# Side-chain swaps in a minibinder against a HicB-like antitoxin

The target is a HicB-like antitoxin domain-containing protein from Eubacteriaceae.

Target sequence: MLKIYPAVYHTEDGKIICHFPDLPEVPAFSGEDKESVAEKAKEVLGRYYVKKSQDRETIPDPSNARLMQAEGDDVIEYVYTDIDQYWDNTKAKEIWV

Starting binder: HEIEVYEEGGYRIYRVVVPPDVTHDDLIEVIKEVERRAGTDNVLVRPAIENDEWVIYVFVPLN

Co-folded model of the target and the binder:
Amino acid sequence: MLKIYPAVYHTEDGKIICHFPDLPEVPAFSGEDKESVAEKAKEVLGRYYVKKSQDRETIPDPSNARLMQAEGDDVIEYVYTDIDQYWDNTKAKEIWV
Amino acid sequence: HEIEVYEEGGYRIYRVVVPPDVTHDDLIEVIKEVERRAGTDNVLVRPAIENDEWVIYVFVPLN
Repeated sequence: MLKIYPAVYHTEDGKIICHFPDLPEVPAFSGEDKESVAEKAKEVLGRYYVKKSQDRETIPDPSNARLMQAEGDDVIEYVYTDIDQYWDNTKAKEIWV
Repeated sequence: HEIEVYEEGGYRIYRVVVPPDVTHDDLIEVIKEVERRAGTDNVLVRPAIENDEWVIYVFVPLN
């Protein structure tokens, strides 16, 4: 199951910081280079989505990045991942996927 | 979708103009088409507005 959410990246003290505006419960995370942070963003999104789904909690809908405004040197990018790879194997047989 | 391809800054860049009412499902299909052409799913996807057009840039590292 493929999911896409906009993410916001900015640079602080030589580090790349990323957060999801639609997912305020997800803490911002960082890395030393853009590609590693972007790859981590896929895992962060996928694990959050699976966790919320397993707990039967509401998951905010993704925003349309066209309507978002980047401030300063912020960069808006879509994070796109297949969430099926992040299911907990001990619960992989739950029928509510 | 028409896809323009060029290279800049260590990336192969796919530029795709999309309708302003594109759905997230349609965006996923555009990105998958680019991934198929590039032979990789290791991509960065940046939206932009250019000349009142909605544009999706897909960046593929050259390394």

All structures and binding outcomes here come from computed predictions, not measurements.

## Variant 1

Does lysine in place of binder Trp54 give the target a stronger partner than the starting design, our first reference?

Result: No, a far weaker one is predicted. Trp54, on strand 4, rests against target Ala65 and Arg66, whereas the variant finds no reliable binding position. Lysine removes a broad ring and probably brings a repelling charge toward Arg66.

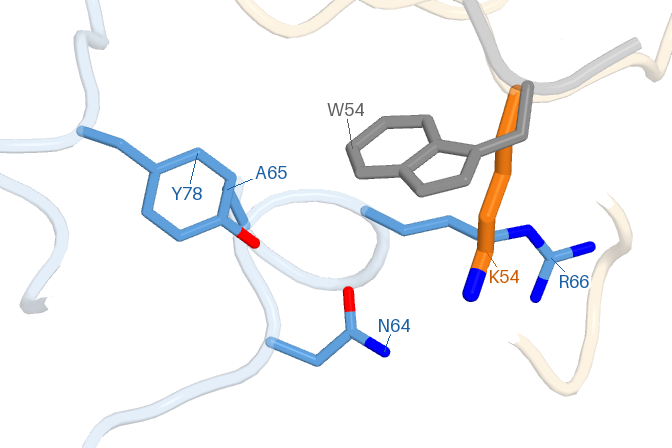
Lysine (orange) in place of Trp54 (gray), overlaid on the reference pose, with target residues including Ala65 and Arg66 in blue. In every panel, a dashed line is a polar contact in that particular model; some don't hold up in repeat predictions, and the text doesn't count them.

## Variant 2

Could tyrosine in place of binder His24 weaken the interaction?

Result: Yes, it is predicted to weaken it greatly. His24, on helix 1, fits against target Ile4 and Pro62 and hydrogen-bonds to the Ser63 backbone. With tyrosine the docking becomes uncertain, perhaps because the larger ring does not fit.

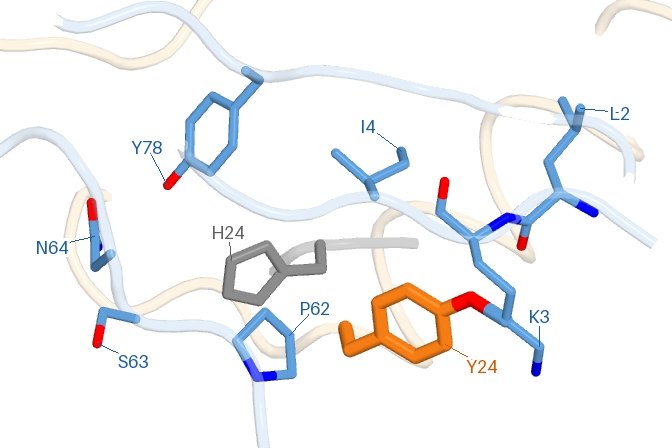
Tyrosine in place of His24, near target Ile4, Pro62 and Ser63.

## Variant 3

Is glutamine in place of binder Val43 affinity-enhancing, affinity-reducing or affinity-neutral?

Result: Affinity-neutral in the prediction, so the reference stays. Val43, in a loop, has no steady partner, while glutamine touches and hydrogen-bonds to target Tyr80. Binder Asp41 and Val45 also engage Tyr80, but binder Ile49 leaves target Arg66, which may offset the gains.

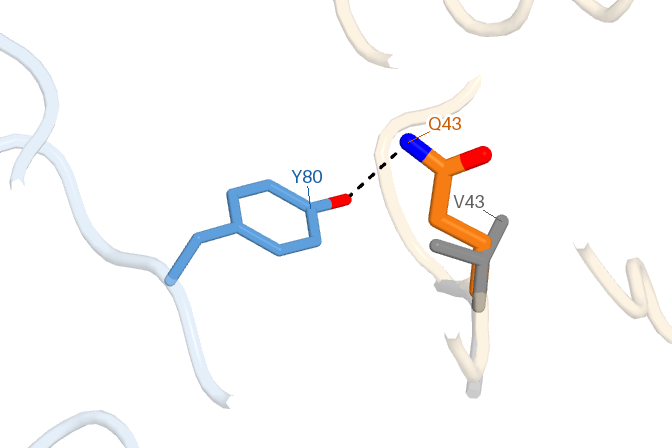
Glutamine in place of Val43, beside target Tyr80.

## Variant 4

Does lysine in place of binder His24 make a stronger partner than the reference?

Result: No, a much weaker one is expected. Histidine's fit against target Ile4, Pro62 and Ser63 gives way to an ill-defined complex. A long, charged side chain probably suits this partly nonpolar niche poorly.

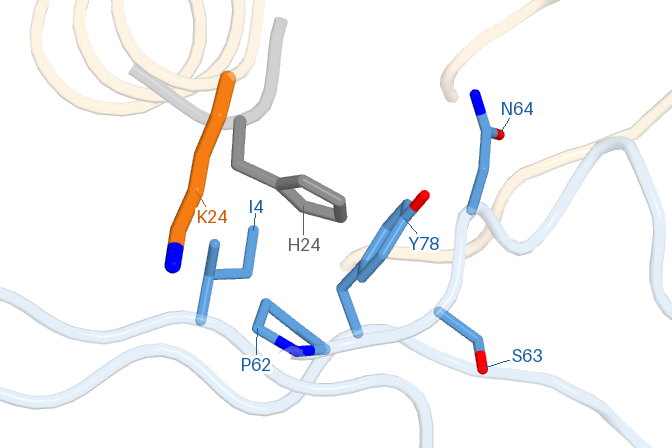
Lysine in place of His24, overlaid on the reference pose near target Ile4, Pro62 and Ser63.

## Variant 5

Could proline in place of binder His24, with lysine in place of Glu35, weaken binding?

Result: Unlikely; predicted binding stays similar, and neither swap is kept. Proline lacks histidine's hydrogen bond but nestles against target Ile4, Pro62, Ser63 and Tyr78. Farther along helix 1, Glu35 only grazes target Tyr80, and lysine finds no lasting contact.

The binder shifts, gaining backbone hydrogen bonds to target Asn64 and Arg66 while its Val45 loses hold of target Tyr78. Gains and losses may balance, and the two swaps cannot be judged separately.

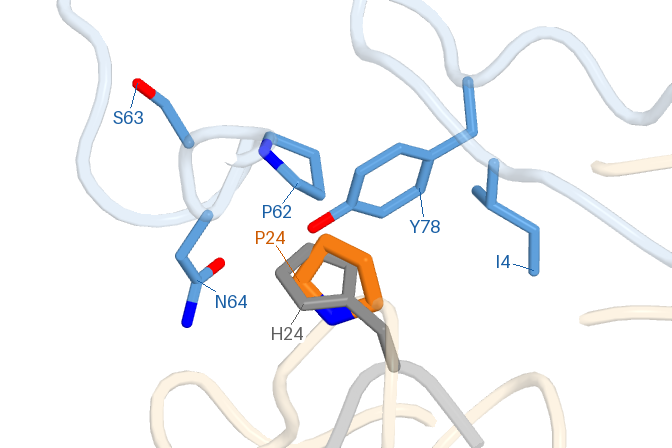
Proline in place of His24, near target Ile4, Pro62, Ser63 and Tyr78.

## Variant 6

How would you categorise glutamate in place of binder Arg46: affinity-enhancing, reducing or neutral?

Result: Strongly affinity-reducing, as modelled. Arg46, on strand 3, lies against target Val75 and forms a salt bridge with Glu77, despite the like charge of target Lys34 nearby. Glutamate yields no dependable complex, plausibly because attraction to Glu77 turns into repulsion.

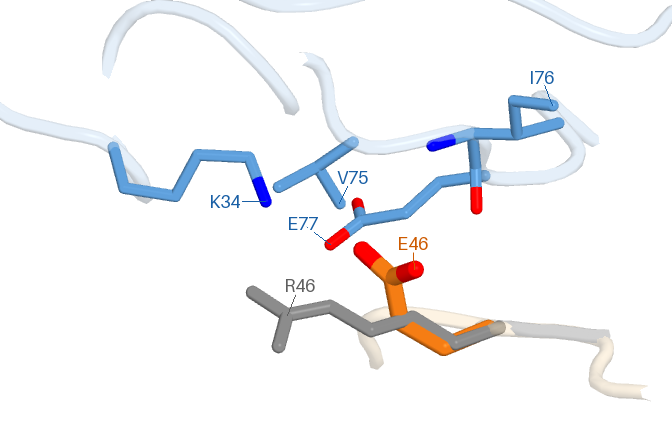
Glutamate in place of Arg46, overlaid on the reference pose near target Lys34, Val75 and Glu77.

## Variant 7

Does leucine in place of binder Ile28 give the target a stronger partner?

Result: Yes, a stronger one is predicted, and it becomes the reference. Both side chains reach from helix 1 to target Leu2, Ile4 and Tyr80, but leucine may fit the patch or the helix better. Elsewhere, binder Pro20 gains a backbone hydrogen bond to target Asn64 and binder Val43 meets Tyr80, while binder Ile49 loses target Arg66.

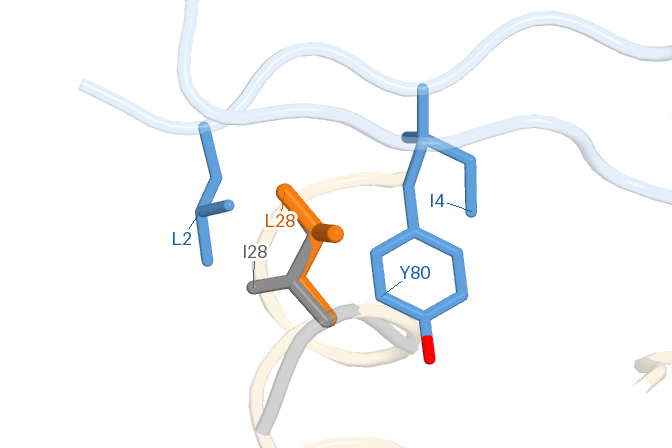
Leucine in place of Ile28, with target Leu2, Ile4 and Tyr80.

## Variant 8

Could phenylalanine in place of binder Arg46 weaken the interaction?

Result: Yes, weaker binding is expected. The ring still covers target Val75 and Glu77, but the salt bridge disappears, as does the bond from binder Pro20 to target Asn64. Packing alone apparently cannot replace the positive charge.

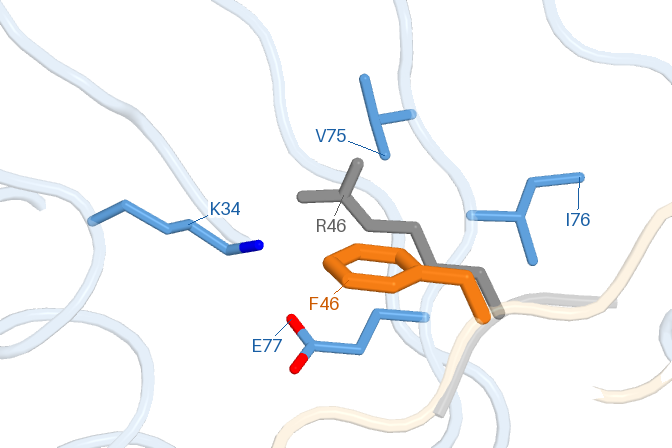
Phenylalanine in place of Arg46, near target Val75 and Glu77.

## Variant 9

With Leu28 now in the binder, does tyrosine in place of His24 enhance affinity, reduce it or leave it unchanged?

Result: It sharply reduces predicted affinity. Again, no clear binding arrangement replaces histidine's contacts with target Ile4, Pro62 and Ser63. The change a helical turn away seems to make no room for tyrosine.

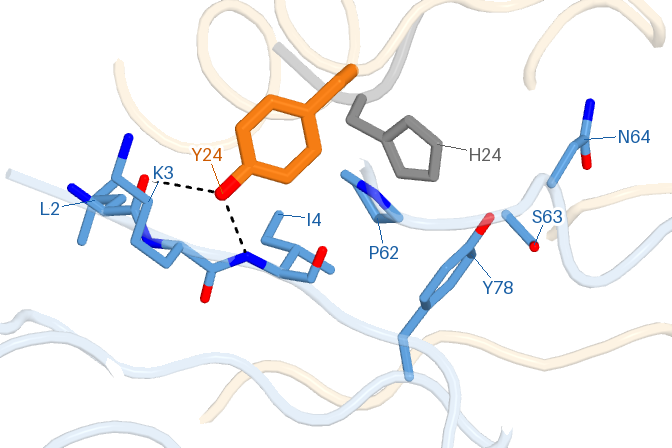
Tyrosine in place of His24, with target Ile4, Pro62 and Ser63.

## Variant 10

Do tryptophan in place of binder Val45 and leucine in place of Pro47 make a stronger partner?

Result: No, a far weaker one in the model. On strand 3, Val45 pairs backbone to backbone with target Tyr78, and Pro47 tucks against target Ala65, Ile76 and Tyr78. The variant cannot be placed reliably. Extra bulk may push the strands apart, though either swap could be responsible.

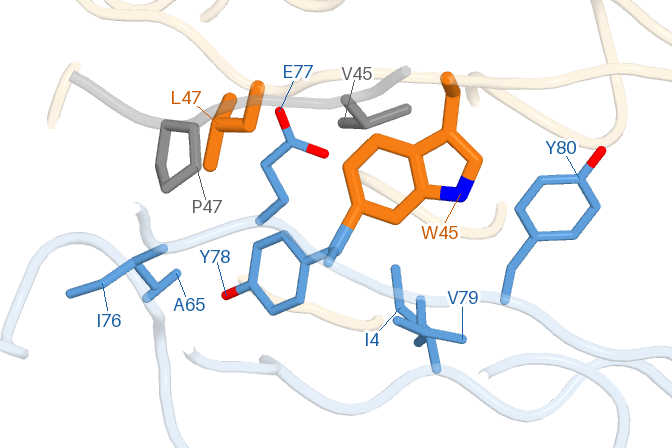
Tryptophan and leucine in place of Val45 and Pro47, near target Ala65, Ile76 and Tyr78.

## Variant 11

Could tyrosine in place of binder Trp54 weaken the interaction?

Result: Unlikely; it is predicted to strengthen it, and this variant becomes the reference. Tyrosine gives up target Ala65 but stays against Arg66, adding hydrogen bonds to that residue's backbone and to target Tyr78. Binder Ile49 also regains Arg66. A ring with a polar tip seems well suited here.

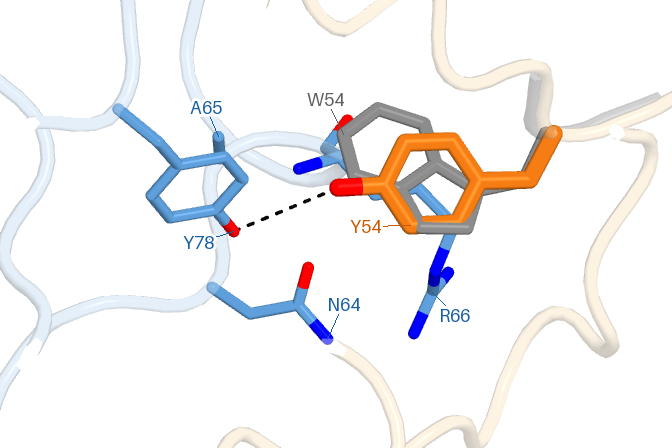
Tyrosine in place of Trp54, near target Ala65, Arg66 and Tyr78.

## Variant 12

Is threonine in place of binder Tyr54 affinity-enhancing, affinity-reducing or affinity-neutral?

Result: Affinity-reducing, by prediction. Threonine still touches target Arg66 but loses the hydrogen bonds to it and to target Tyr78. Its hydroxyl probably sits on too short a side chain to reach them.

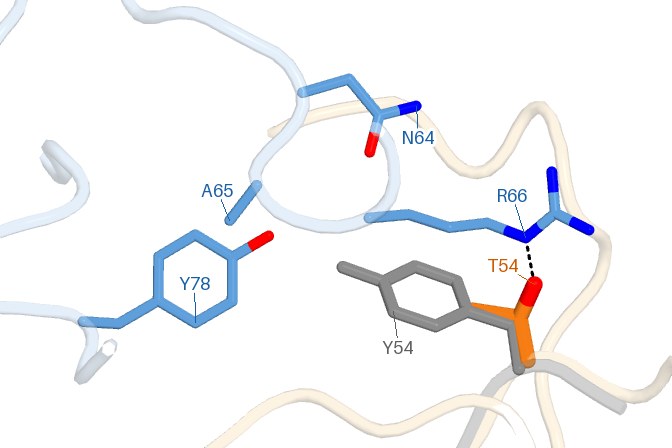
Threonine in place of Tyr54, with target Arg66 and Tyr78.

## Variant 13

Does isoleucine in place of binder Asp41 give the target a stronger partner?

Result: No, a much weaker one is predicted. This loop aspartate only brushes target Lys42 and Tyr80, yet isoleucine leaves the docking unresolved. The contacts do not explain so large a loss; the loop's shape may depend on aspartate.

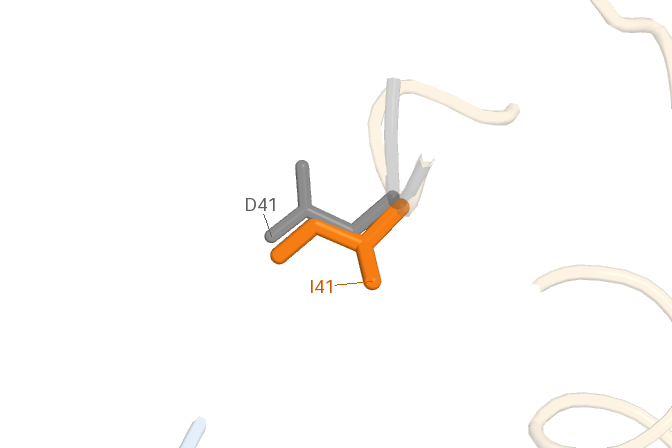
Isoleucine in place of Asp41, overlaid on the reference pose, with no target residue close enough to draw.

## Variant 14

Could alanine in place of binder Val22, with isoleucine in place of Val43, weaken binding?

Result: Unlikely; stronger binding is expected, and both loop swaps join the reference. Position 22 still skims target Asn64, and position 43 still leans on target Tyr80, now with a larger nonpolar group.

Binder His24 and Asp41 gain hydrogen bonds to target Tyr78 and Lys42 respectively, and binder Val45 reaches Tyr80. Binder Tyr54 loses its bond to Tyr78, and some packing against target Ile4 and Arg66 goes. Better coverage of Tyr80 may help, but neither swap can take sole credit.

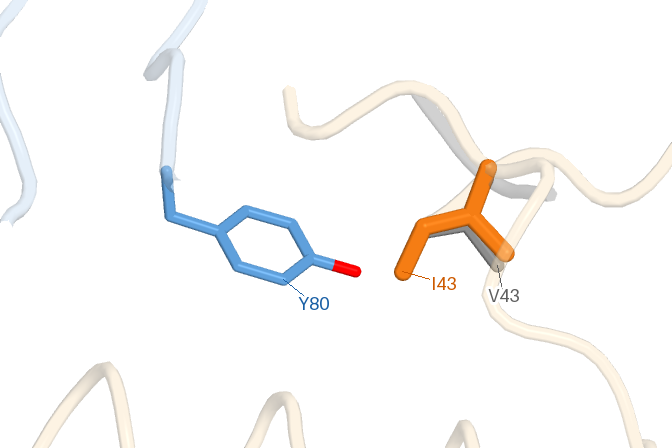
Isoleucine in place of Val43, beside target Tyr80.

## Variant 15

How would you categorise arginine in place of both binder Lys32 and Val45: affinity-enhancing, reducing or neutral?

Result: Severely affinity-reducing, as computed. In the reference, Lys32 on helix 1 touches target Leu2, and Val45 lies against target Tyr78 and Tyr80. No convincing complex forms with the arginines. Bulk and charge at the strand pairing are plausible causes, although the swaps are not tested apart.

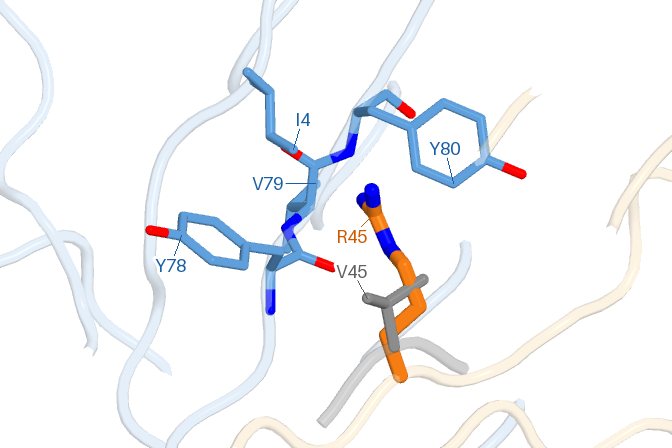
Arginine in place of Val45, overlaid on the reference pose near target Tyr78 and Tyr80.

## Variant 16

Does histidine in place of binder Ile49 make a stronger partner than the reference?

Result: No, a weaker one is predicted. Ile49, on strand 3, rests against target Arg66, whereas histidine keeps no steady contact, and binder Val45 loses target Tyr80. Isoleucine may better match the arginine's hydrocarbon stem.

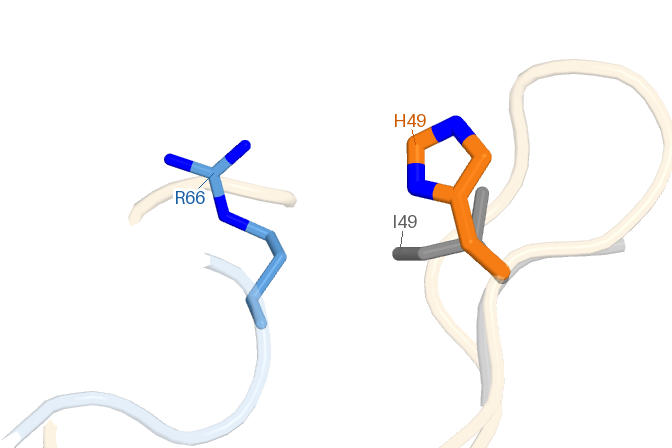
Histidine in place of Ile49, with target Arg66.

## Variant 17

Could methionine in place of binder Leu28 weaken the interaction?

Result: Yes, predicted binding falls steeply. Methionine keeps target Leu2 and Ile4 but trades Tyr80 for Lys3. Binder Pro47 loses target Ile76, although binder Tyr11 gains a hydrogen bond to target Glu35. The patch seems to prefer a compact, branched side chain to a long, flexible one.

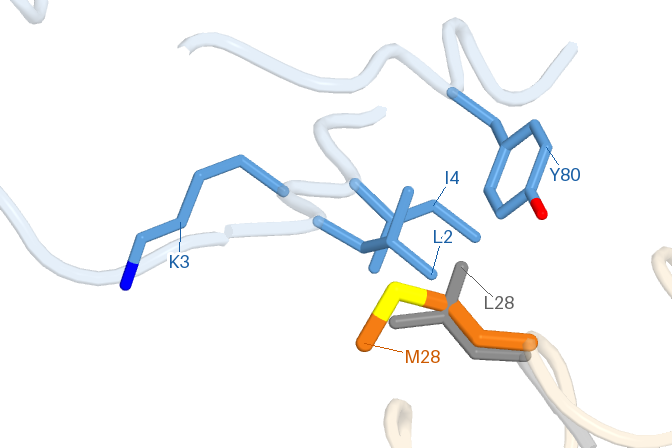
Methionine in place of Leu28, near target Leu2, Lys3, Ile4 and Tyr80.

## What the target wants

The best design is variant 14, predicted to bind far better than the start. It carries Ala22, Leu28, Ile43 and Tyr54.

Final binder: HEIEVYEEGGYRIYRVVVPPDATHDDLLEVIKEVERRAGTDNILVRPAIENDEYVIYVFVPLN

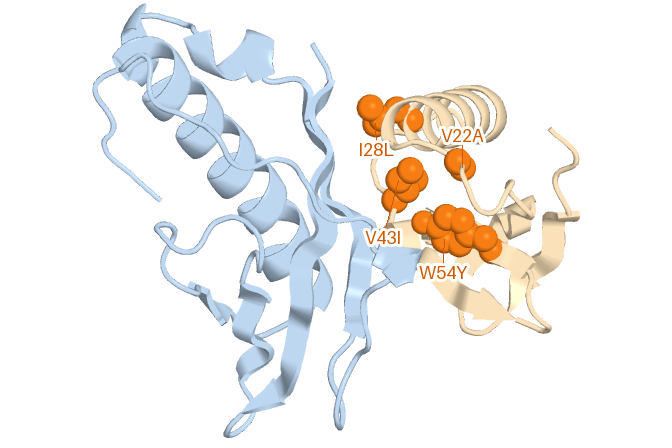
The final complex, with the target pale blue, the binder pale orange and the changed side chains as orange spheres.

On binder helix 1, the predictions favor leucine at 28 against target Leu2, Ile4 and Tyr80. They also favor a compact residue at 24, where histidine hydrogen-bonds to target Ser63 and Tyr78; proline is tolerated in a paired swap.

Along binder strand 3, they favor small, nonpolar Val45 and Pro47 against target Tyr78, and positive Arg46 opposite target Glu77. Binder Ile49 and an aromatic at 54, preferably tyrosine, cover target Arg66. In the binder's loops, keeping Asp41 is favored, as is Ile43 against target Tyr80 when paired with Ala22.

The predictions disfavor tyrosine or lysine at binder position 24, methionine at 28, isoleucine at 41, loss of the positive charge at 46, histidine at 49, and lysine or threonine at 54. Bulky residues at 45 and 47 also look risky, though that evidence comes only from paired swaps.